Substitutions in a minibinder designed against an actinomycete SCP orthologue domain

Target, a bacterial SCP orthologue domain-containing protein from Actinomycetes (possibly one domain of it): MSNRRRIKVEAGRRALNDWRATDAPDRTTLATAVRYSLEELATRAPGNTVEVRVPPFGVTQCIAGPTHTRGTPPNVVETDADTWLALVTGALTWAQAVDAARVSATGTRSDLGEHLPLWP

Starting minibinder, 89 residues: QEEDDDDESNLYLRLRIIRAFEKVRELREERRRRGELDDEQQRQIDEYFEGAEEMLDWAAEDGDDDDDDYRFIRYLLRYIFDIAEEAAQ

The predicted pose of the binder on its target:
């Protein structure tokens, strides 16, 4: 099920706040914040055009466009948890992340700039 | 009635993933036993393995797992294999 919501709002908000407040958040905080924010992105921009990977914690499909149903998606965004959380909270812009080589964005529709941040 | 083809494909993918988990678990133990992993490699393997287990549980819990779920799990397991290959030189 591509639009699953499994992270409760309370838990997701707490994890984001803890990430913002802590220099070295623990694994559970990172995982919860990542999964919650990926679920939120897929809710706000539903679709299967772009796969966003934040290993090792989560993945989502998002953004409306030409449908693919098999194999490797044509548009993939991959980044680490701290970069992803900085993007969704507005601490880092998409352009800054690309310029710093902190994201890997493959495909002609892999620019997430107009969909970020989720929570400035 | 049911979408038997999709269910059979997901069962096959799930079985392949379970087998991949078994292989990764064995490789991890072998490398540890032979002292071939440094602390950072061990940490990355452990984090990726735990991540893969959590994703498999989430996919199974929903009962509507698909290719995208299993593709990410395979990506995580492949990353572990790649670390182990680098360690073996």
């Amino acid at each position: 099920m591509s639009n699953r919501r499994r992270i409760k709002v309370e838990a997701g908000r707490r994890a984001l706040n803890d990430w913002r407040a802590t220099d070295a958040p623990d694994r559970t905080t990172l995982a919860t914040a990542v999964r919650y924010s990926l679920e939120e992105l897929a809710t706000r921009a539903p679709g299967n055009t772009v796969e966003v990977r934040v290993p090792p914690f989560g993945v989502t499909q998002c953004i409306a466009g030409p449908t693919h149903t098999r194999g490797t998606p044509p548009n993939v965004v991959e980044t680490d948890a701290d970069t992803w959380l900085a993007l969704v909270t507005g601490a880092l812009t998409w352009a800054q992340a690309v310029d710093a080589a902190r994201v890997s964005a493959t495909g002609t529709r892999s620019d997430l700039g107009e969909h970020l941040p989720l929570w400035p | 009635q049911e979408e038997d083809d999709d269910d059979e494909s997901n069962l096959y993918l799930r079985l392949r993933i379970i087998r991949a988990f078994e292989k990764v678990r064995e490789l991890r133990e072998e490398r540890r036993r032979r002292g071939e992993l440094d602390d950072e490699q061990q940490r990355q393997i452990d984090e990726y393995f735990e991540g893969a287990e959590e994703m498999l549980d989430w996919a199974a819990e929903d009962g509507d797992d698909d290719d995208d779920d299993y593709r990410f799990i395979r990506y995580l397991l492949r990353y572990i294999f790649d670390i182990a290959e680098e360690a073996a030189q």

The target site has a basic side, formed by Arg4 and Arg6 in a loop and Arg27 and Arg35 in helices. Next to it lies a largely nonpolar stretch from Pro55 to Val59, bordered by the strand residues Glu51, Arg53, Gln61 and Glu78. The binder meets this surface with its second and third helices. All structures and outcomes described here are computational predictions, not measurements.

Each mutant is made from, and compared with, the best design so far, called the reference, which is initially the starting design. Residues belong to the binder unless assigned to the target.

Glu47Arg reverses the charge of a helix 2 residue that grazes target Arg27 and Pro56. The substitution is predicted to be tolerated, and the reference is unchanged. Arg47 rests against target Pro56, but this peripheral contact apparently adds little.

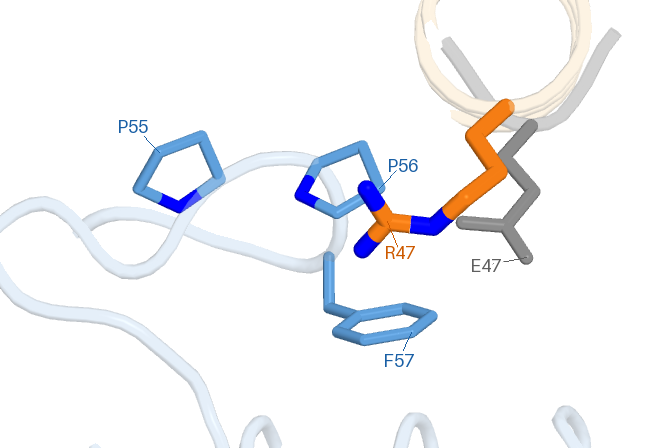
Glu47Arg beside target Pro55, Pro56 and Phe57, with the old side chain in gray, the new one in orange and target residues in blue. In every panel, a dashed line is a polar contact in that particular model; only those that persist from model to model count as bonds in the text.

Asp64Trp places a large aromatic residue in the loop between helices 2 and 3, where the aspartate brushes target Met1. The mutant scores level with the reference and is set aside. Trp64 makes no lasting contact with the target, so its added surface probably goes unused.

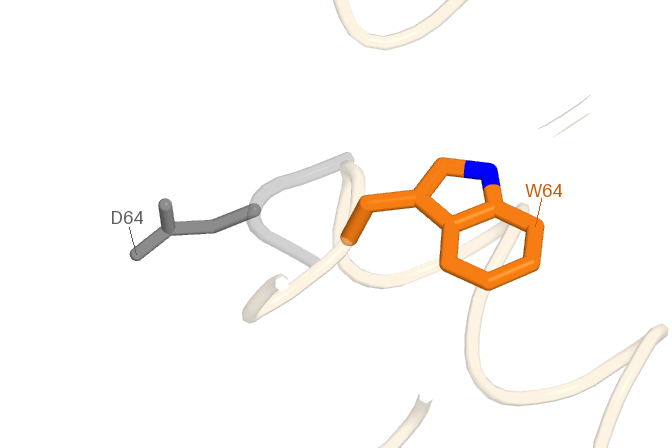
Asp64Trp, with the old binder laid onto the new pose and no target residue near enough to draw.

Gly51Gln adds a side chain in helix 2, at a point that lightly contacts target Arg27 and Pro56. The predicted effect is strongly negative. The complex can no longer be modelled with confidence. Glycine may be what lets the helix approach so closely, leaving no room for glutamine.

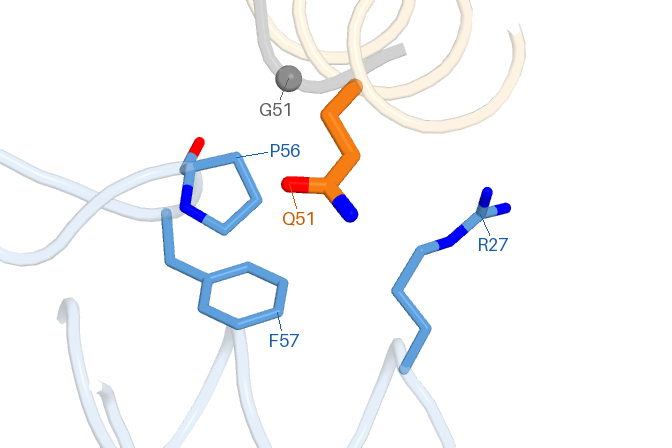
Gly51Gln with target Arg27, Pro56 and Phe57.

Asp65Glu/Tyr79Phe alters a loop residue and a helix 3 residue, neither in regular contact with the target. The pair is computed to be neutral and is not retained. Both new side chains also stay clear of the target. Glu47 gains contact with target Pro56, and Tyr75 with target Glu78, to no evident benefit.

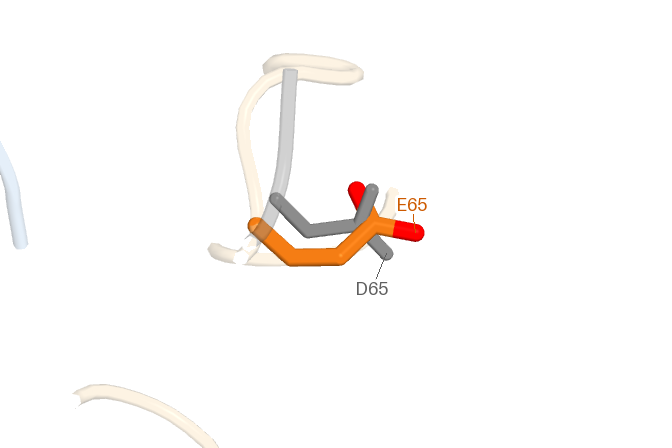
Asp65Glu, with no target residue close enough to be shown.

In Asp62Glu/Leu76Asp/Tyr79Phe, the noncontacting Tyr79 is changed along with two interface residues. Asp62 forms salt bridges with target Arg4 and Arg6, and Leu76 lies against target Pro55 and Pro56. This mutant scores far below the reference. No reliable binding arrangement emerges. A charge against the proline rings is the most plausible cause, although this combination cannot establish it.

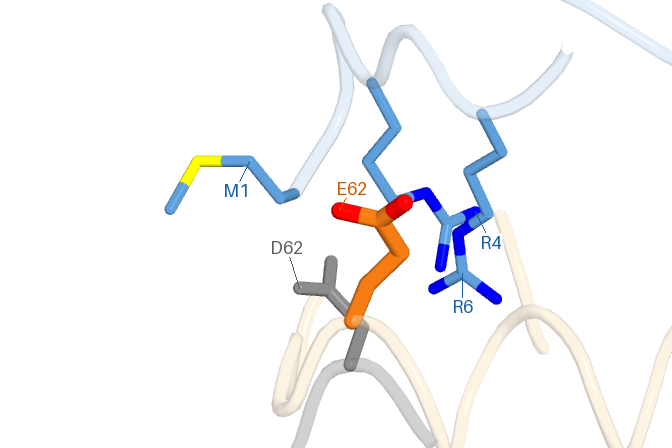
Asp62Glu near target Met1, Arg4 and Arg6, with the mutant laid onto the earlier design's pose.

Trp58Met/Tyr79Phe pairs the same helix 3 substitution with one in helix 2, where Trp58 contacts target Arg6, Ile7 and Arg35 and has a backbone hydrogen bond with that Arg6. The combination is predicted to be advantageous and becomes the reference. Met58 keeps the packing against both arginines, without the hydrogen bond or the isoleucine contact, and Asp69 gains a salt bridge to target Arg6. Flexible methionine may fit between the arginines more easily than a rigid indole. It is the likelier contributor, since Phe79 remains away from the target, but it is not tested alone.

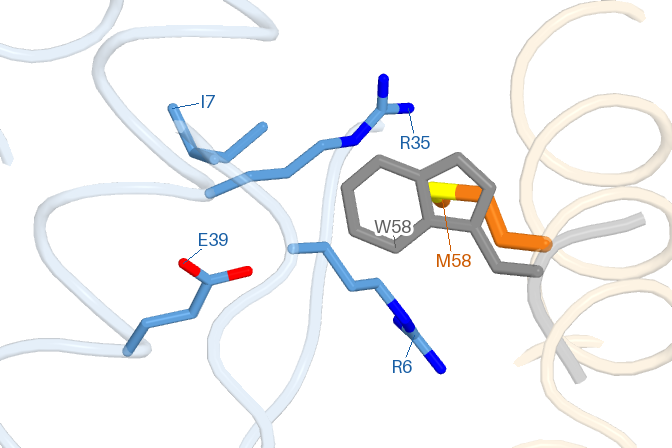
Trp58Met among target Arg6, Ile7, Arg35 and Glu39.

Tyr48Leu/Glu50Gln/Ile83Leu replaces a tyrosine lying on target Pro55 and Pro56, a glutamate salt-bridged to target Arg27, and an isoleucine outside the interface. The mutant is computed to be unfavorable. Leu48 only skims target Pro56, and Leu76 loses its hold on both prolines. Gln50 still touches target Arg27, without the salt bridge, while Leu83 makes no contact. Aromatic rings stack well on proline, so poorer coverage of that patch could account for the decline.

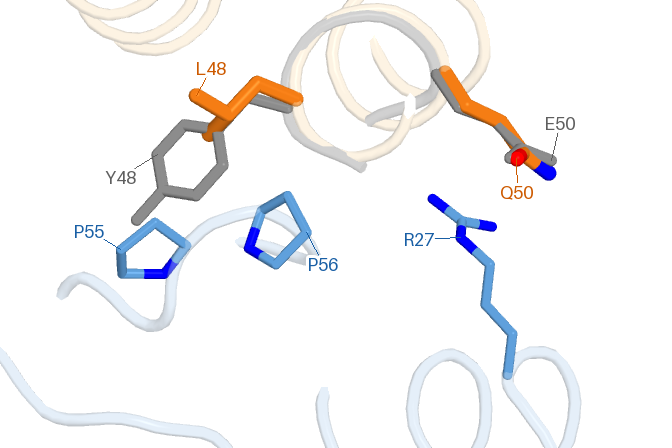
Tyr48Leu and Glu50Gln facing target Arg27, Pro55 and Pro56.

Leu76Asp, now on its own, replaces the leucine that meets target Pro55 and Pro56. It is predicted to be severely damaging. The binder cannot be placed reliably on the target, presumably because a carboxylate would give up its water for a nonpolar surface offering no partner. This substitution would suffice to explain the earlier result for Asp62Glu/Leu76Asp/Tyr79Phe.

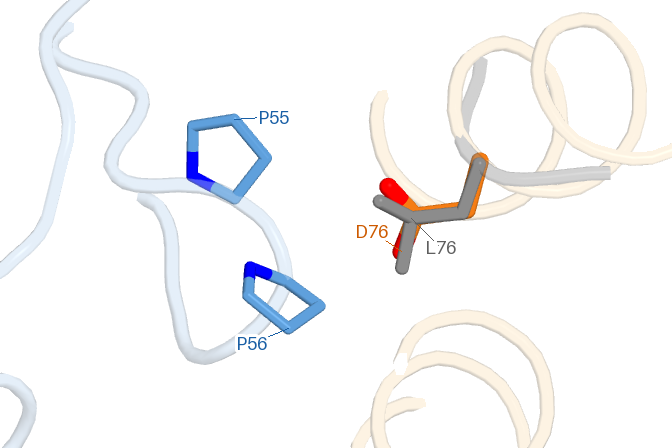
Leu76Asp at target Pro55 and Pro56, with the mutant superimposed on the earlier design's pose.

Glu54Met/Arg71Trp removes two charges. Glu54 bridges target Arg27 and Arg35. Arg71 pairs with target Glu51, hydrogen bonds to the backbone of target Gly71 and touches target Pro73, although it also sits near the like charge of target Arg53. The predicted effect is large and negative. Met54 reaches target Ala31 and Arg35, Trp71 has no persistent partner, and Met58 loses contact with target Arg6. Nonpolar bulk seems a poor replacement for these salt bridges, though the two losses cannot be separated.

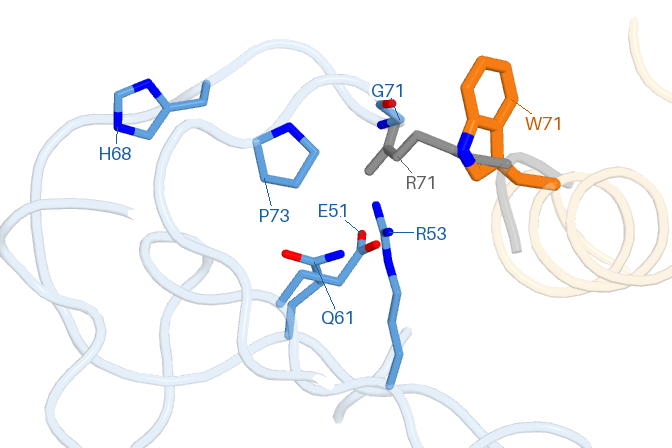
Arg71Trp with nearby target residues, including Glu51, Arg53, Gly71 and Pro73.

Ser9Leu/Glu54Leu/Asp68Glu changes a helix 1 serine that just reaches target Arg70, the glutamate bridging target Arg27 and Arg35, and an aspartate that touches target Gln61 close to the like charge of target Glu51. The mutant scores well below the reference, by a wide margin. Leu9 is out of contact, Leu54 retains only a marginal approach to target Arg35, and Glu68 shifts to target Val59. Asp62 also loses its salt bridge to target Arg4. As in the preceding mutant, removal of the charge at position 54 is a likely contributor.

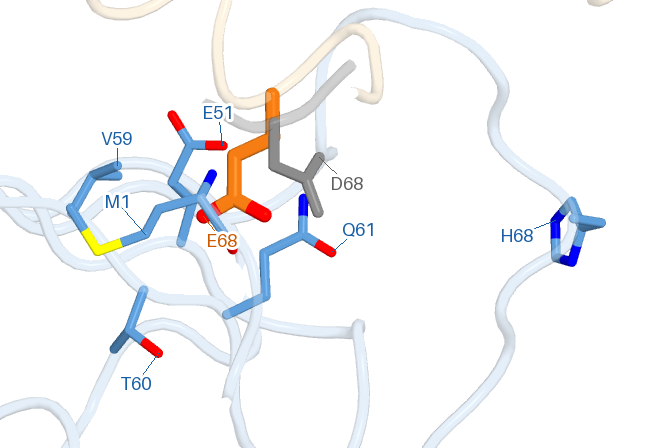
Asp68Glu near target residues including Glu51, Val59 and Gln61.

Glu50Gln/Asp65Glu/Glu86Arg neutralizes the glutamate paired with target Arg27 and changes two residues that have no stable target contact. The result is computed to be favorable, and this mutant becomes the reference. Gln50 stays against target Arg27, while Glu65 and Arg86 remain off the interface. The contacts do not explain the gain, and no single substitution can be credited. The salt bridge at position 50 does, however, appear dispensable.

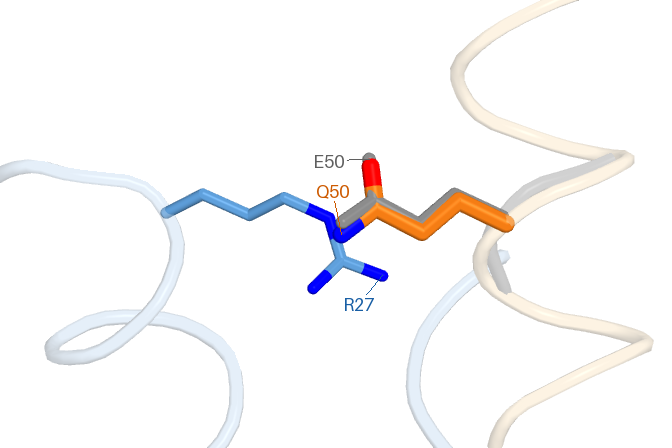
Glu50Gln beside target Arg27.

Met58Asp/Leu76Trp alters the methionine lying against target Arg6 and Arg35 and the leucine on target Pro55 and Pro56. The pair is predicted to be highly damaging. No dependable model of the complex results. Aspartate, despite its complementary charge, may be too short and polar to replace the methionine's packing, and tryptophan may crowd the prolines. Either could be responsible.

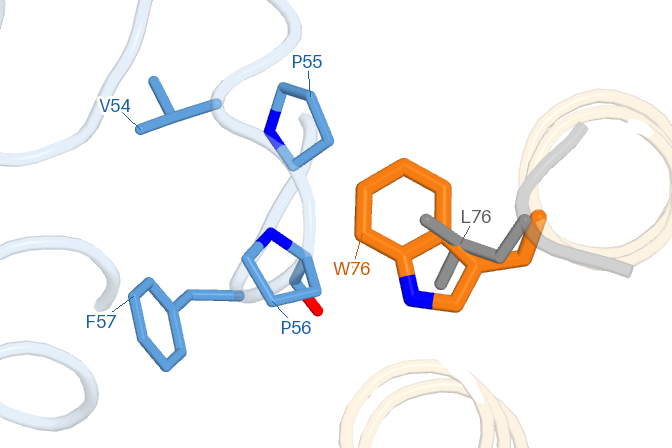
Leu76Trp near target Val54, Pro55, Pro56 and Phe57, with the mutant laid onto the earlier design's pose.

Tyr48Phe/Glu54Asp/Asp62Glu makes conservative changes to the ring on target Pro55 and Pro56, the acid between target Arg27 and Arg35, and the acid paired with target Arg6. The mutant scores below the reference. Phe48 and Asp54 preserve their predecessors' contacts, whereas Glu62 loses the salt bridge. That is the visible difference, but the shorter reach of Asp54 or the missing hydroxyl at position 48 could also be responsible.

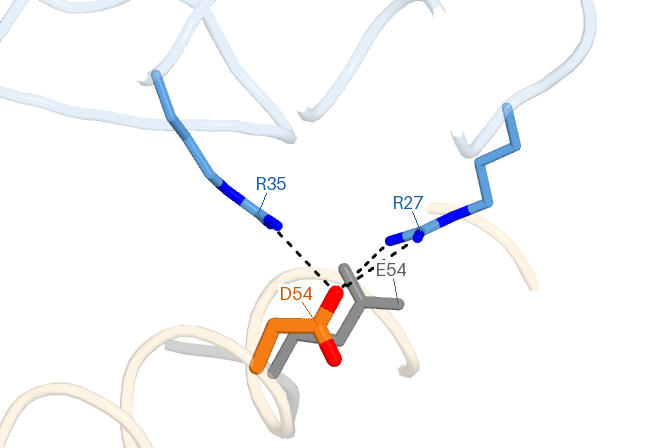
Glu54Asp with target Arg27 and Arg35.

Met55Trp enlarges a helix 2 residue that only loosely contacts target Phe57, Gly58 and Val59. The predicted effect is positive, and the substitution is carried into the reference. Trp55 packs against all of these residues and target Arg35, while Phe72 gains contact with target Phe57. The indole probably fills space left open over the target's glycine, which has no side chain of its own.

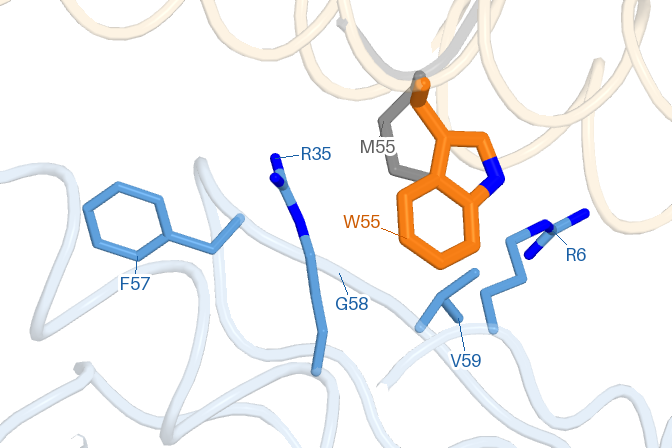
Met55Trp against target Arg6, Arg35, Phe57, Gly58 and Val59.

Trp55Leu puts a smaller, branched side chain in place of the ring covering target Arg35, Phe57, Gly58 and Val59. The change is computed to be unfavorable. Leu55 retains only target Phe57. In addition, Phe72 loses contact with that residue, and Tyr75 with target Pro55. Taken with the methionine result, this suggests that the position needs a broad side chain and that hydrophobicity alone is insufficient.

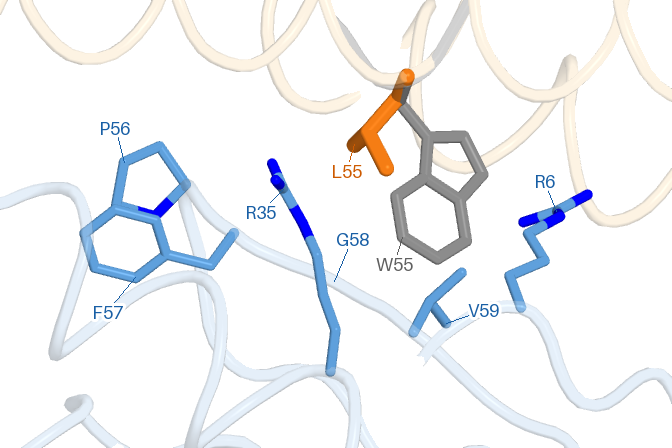
Trp55Leu with target Arg6, Arg35 and Pro56 through Val59.

Asp62Glu, this time alone, lengthens the acid that pairs with target Arg6. It is predicted to be tolerated but brings no gain, so Asp62 stays. Glu62 makes only glancing contact with the arginine, and Met58 loses its contact there too. This salt bridge thus seems to matter little, which points to position 48 or 54 as the source of the decline in Tyr48Phe/Glu54Asp/Asp62Glu.

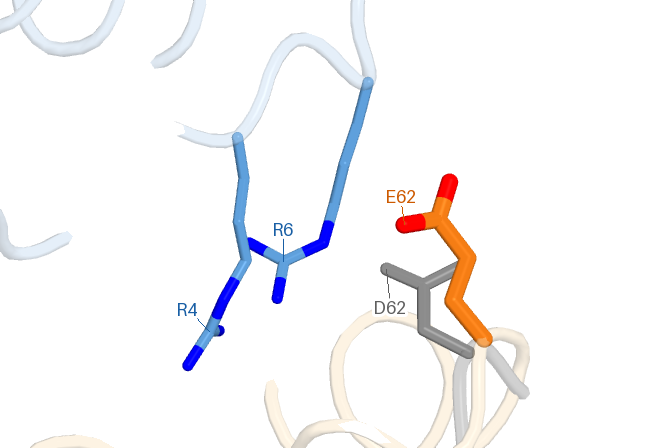
Asp62Glu near target Arg4 and Arg6.

Asp67Pro/Tyr75Thr changes two helix 3 residues. Asp67 has no consistent target contact, whereas Tyr75 lies against target Arg53, Pro55 and Glu78 and hydrogen bonds to the glutamate. The mutant scores far below the reference. Thr75 just reaches target Arg53, Pro67 makes no contact, and a new contact between Phe79 and target Pro55 does not compensate. Threonine is probably too short to reproduce the tyrosine's packing and hydrogen bond, although the proline could also disturb the helix.

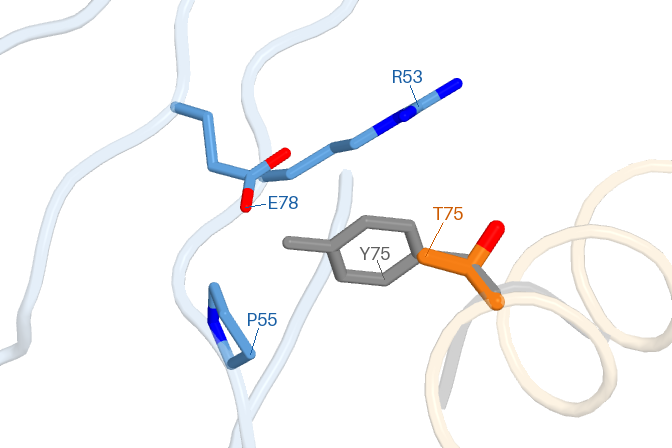
Tyr75Thr with target Arg53, Pro55 and Glu78.

The best design overall is the reference established by Met55Trp. It carries Glu50Gln/Met55Trp/Trp58Met/Asp65Glu/Tyr79Phe/Glu86Arg, scores far above the starting design and has a confidently predicted interface.

Final minibinder: QEEDDDDESNLYLRLRIIRAFEKVRELREERRRRGELDDEQQRQIDEYFQGAEEWLDMAAEDGDEDDDDYRFIRYLLRFIFDIAERAAQ

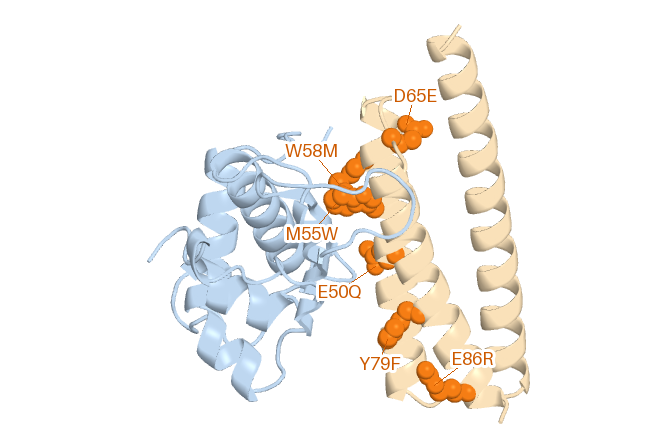
The final complex, with the target in pale blue, the binder in pale orange and side chains that differ from the start as orange spheres.

Against this target, the predictions favor close nonpolar coverage of its Pro55 to Val59 stretch. Tyr48 and Leu76 cover the target's prolines, Phe72 extends along the adjoining strand, and a broad aromatic residue, Trp55, spans from that strand to target Arg35. Gly51 appears to allow the close approach, and flexible Met58 suits the surface between target Arg6 and Arg35.

Around this core, the favored designs keep Glu54 between target Arg27 and Arg35, Arg71 opposite target Glu51, and Tyr75 hydrogen bonded to target Glu78, although each is tested only alongside other substitutions. Acidic residues at positions 62, 64 and 69 pair with target Arg4 and Arg6, but the substitutions at 62 and 64 suggest latitude here, and neutral glutamine serves at position 50.

Single substitutions argue against a charge at position 76, a side chain as large as glutamine at 51, and a smaller residue at 55. Combined mutants also caution against nonpolar replacements at 54 and 71, shorter side chains at 48 and 75, aspartate at 58 and extra bulk at 76.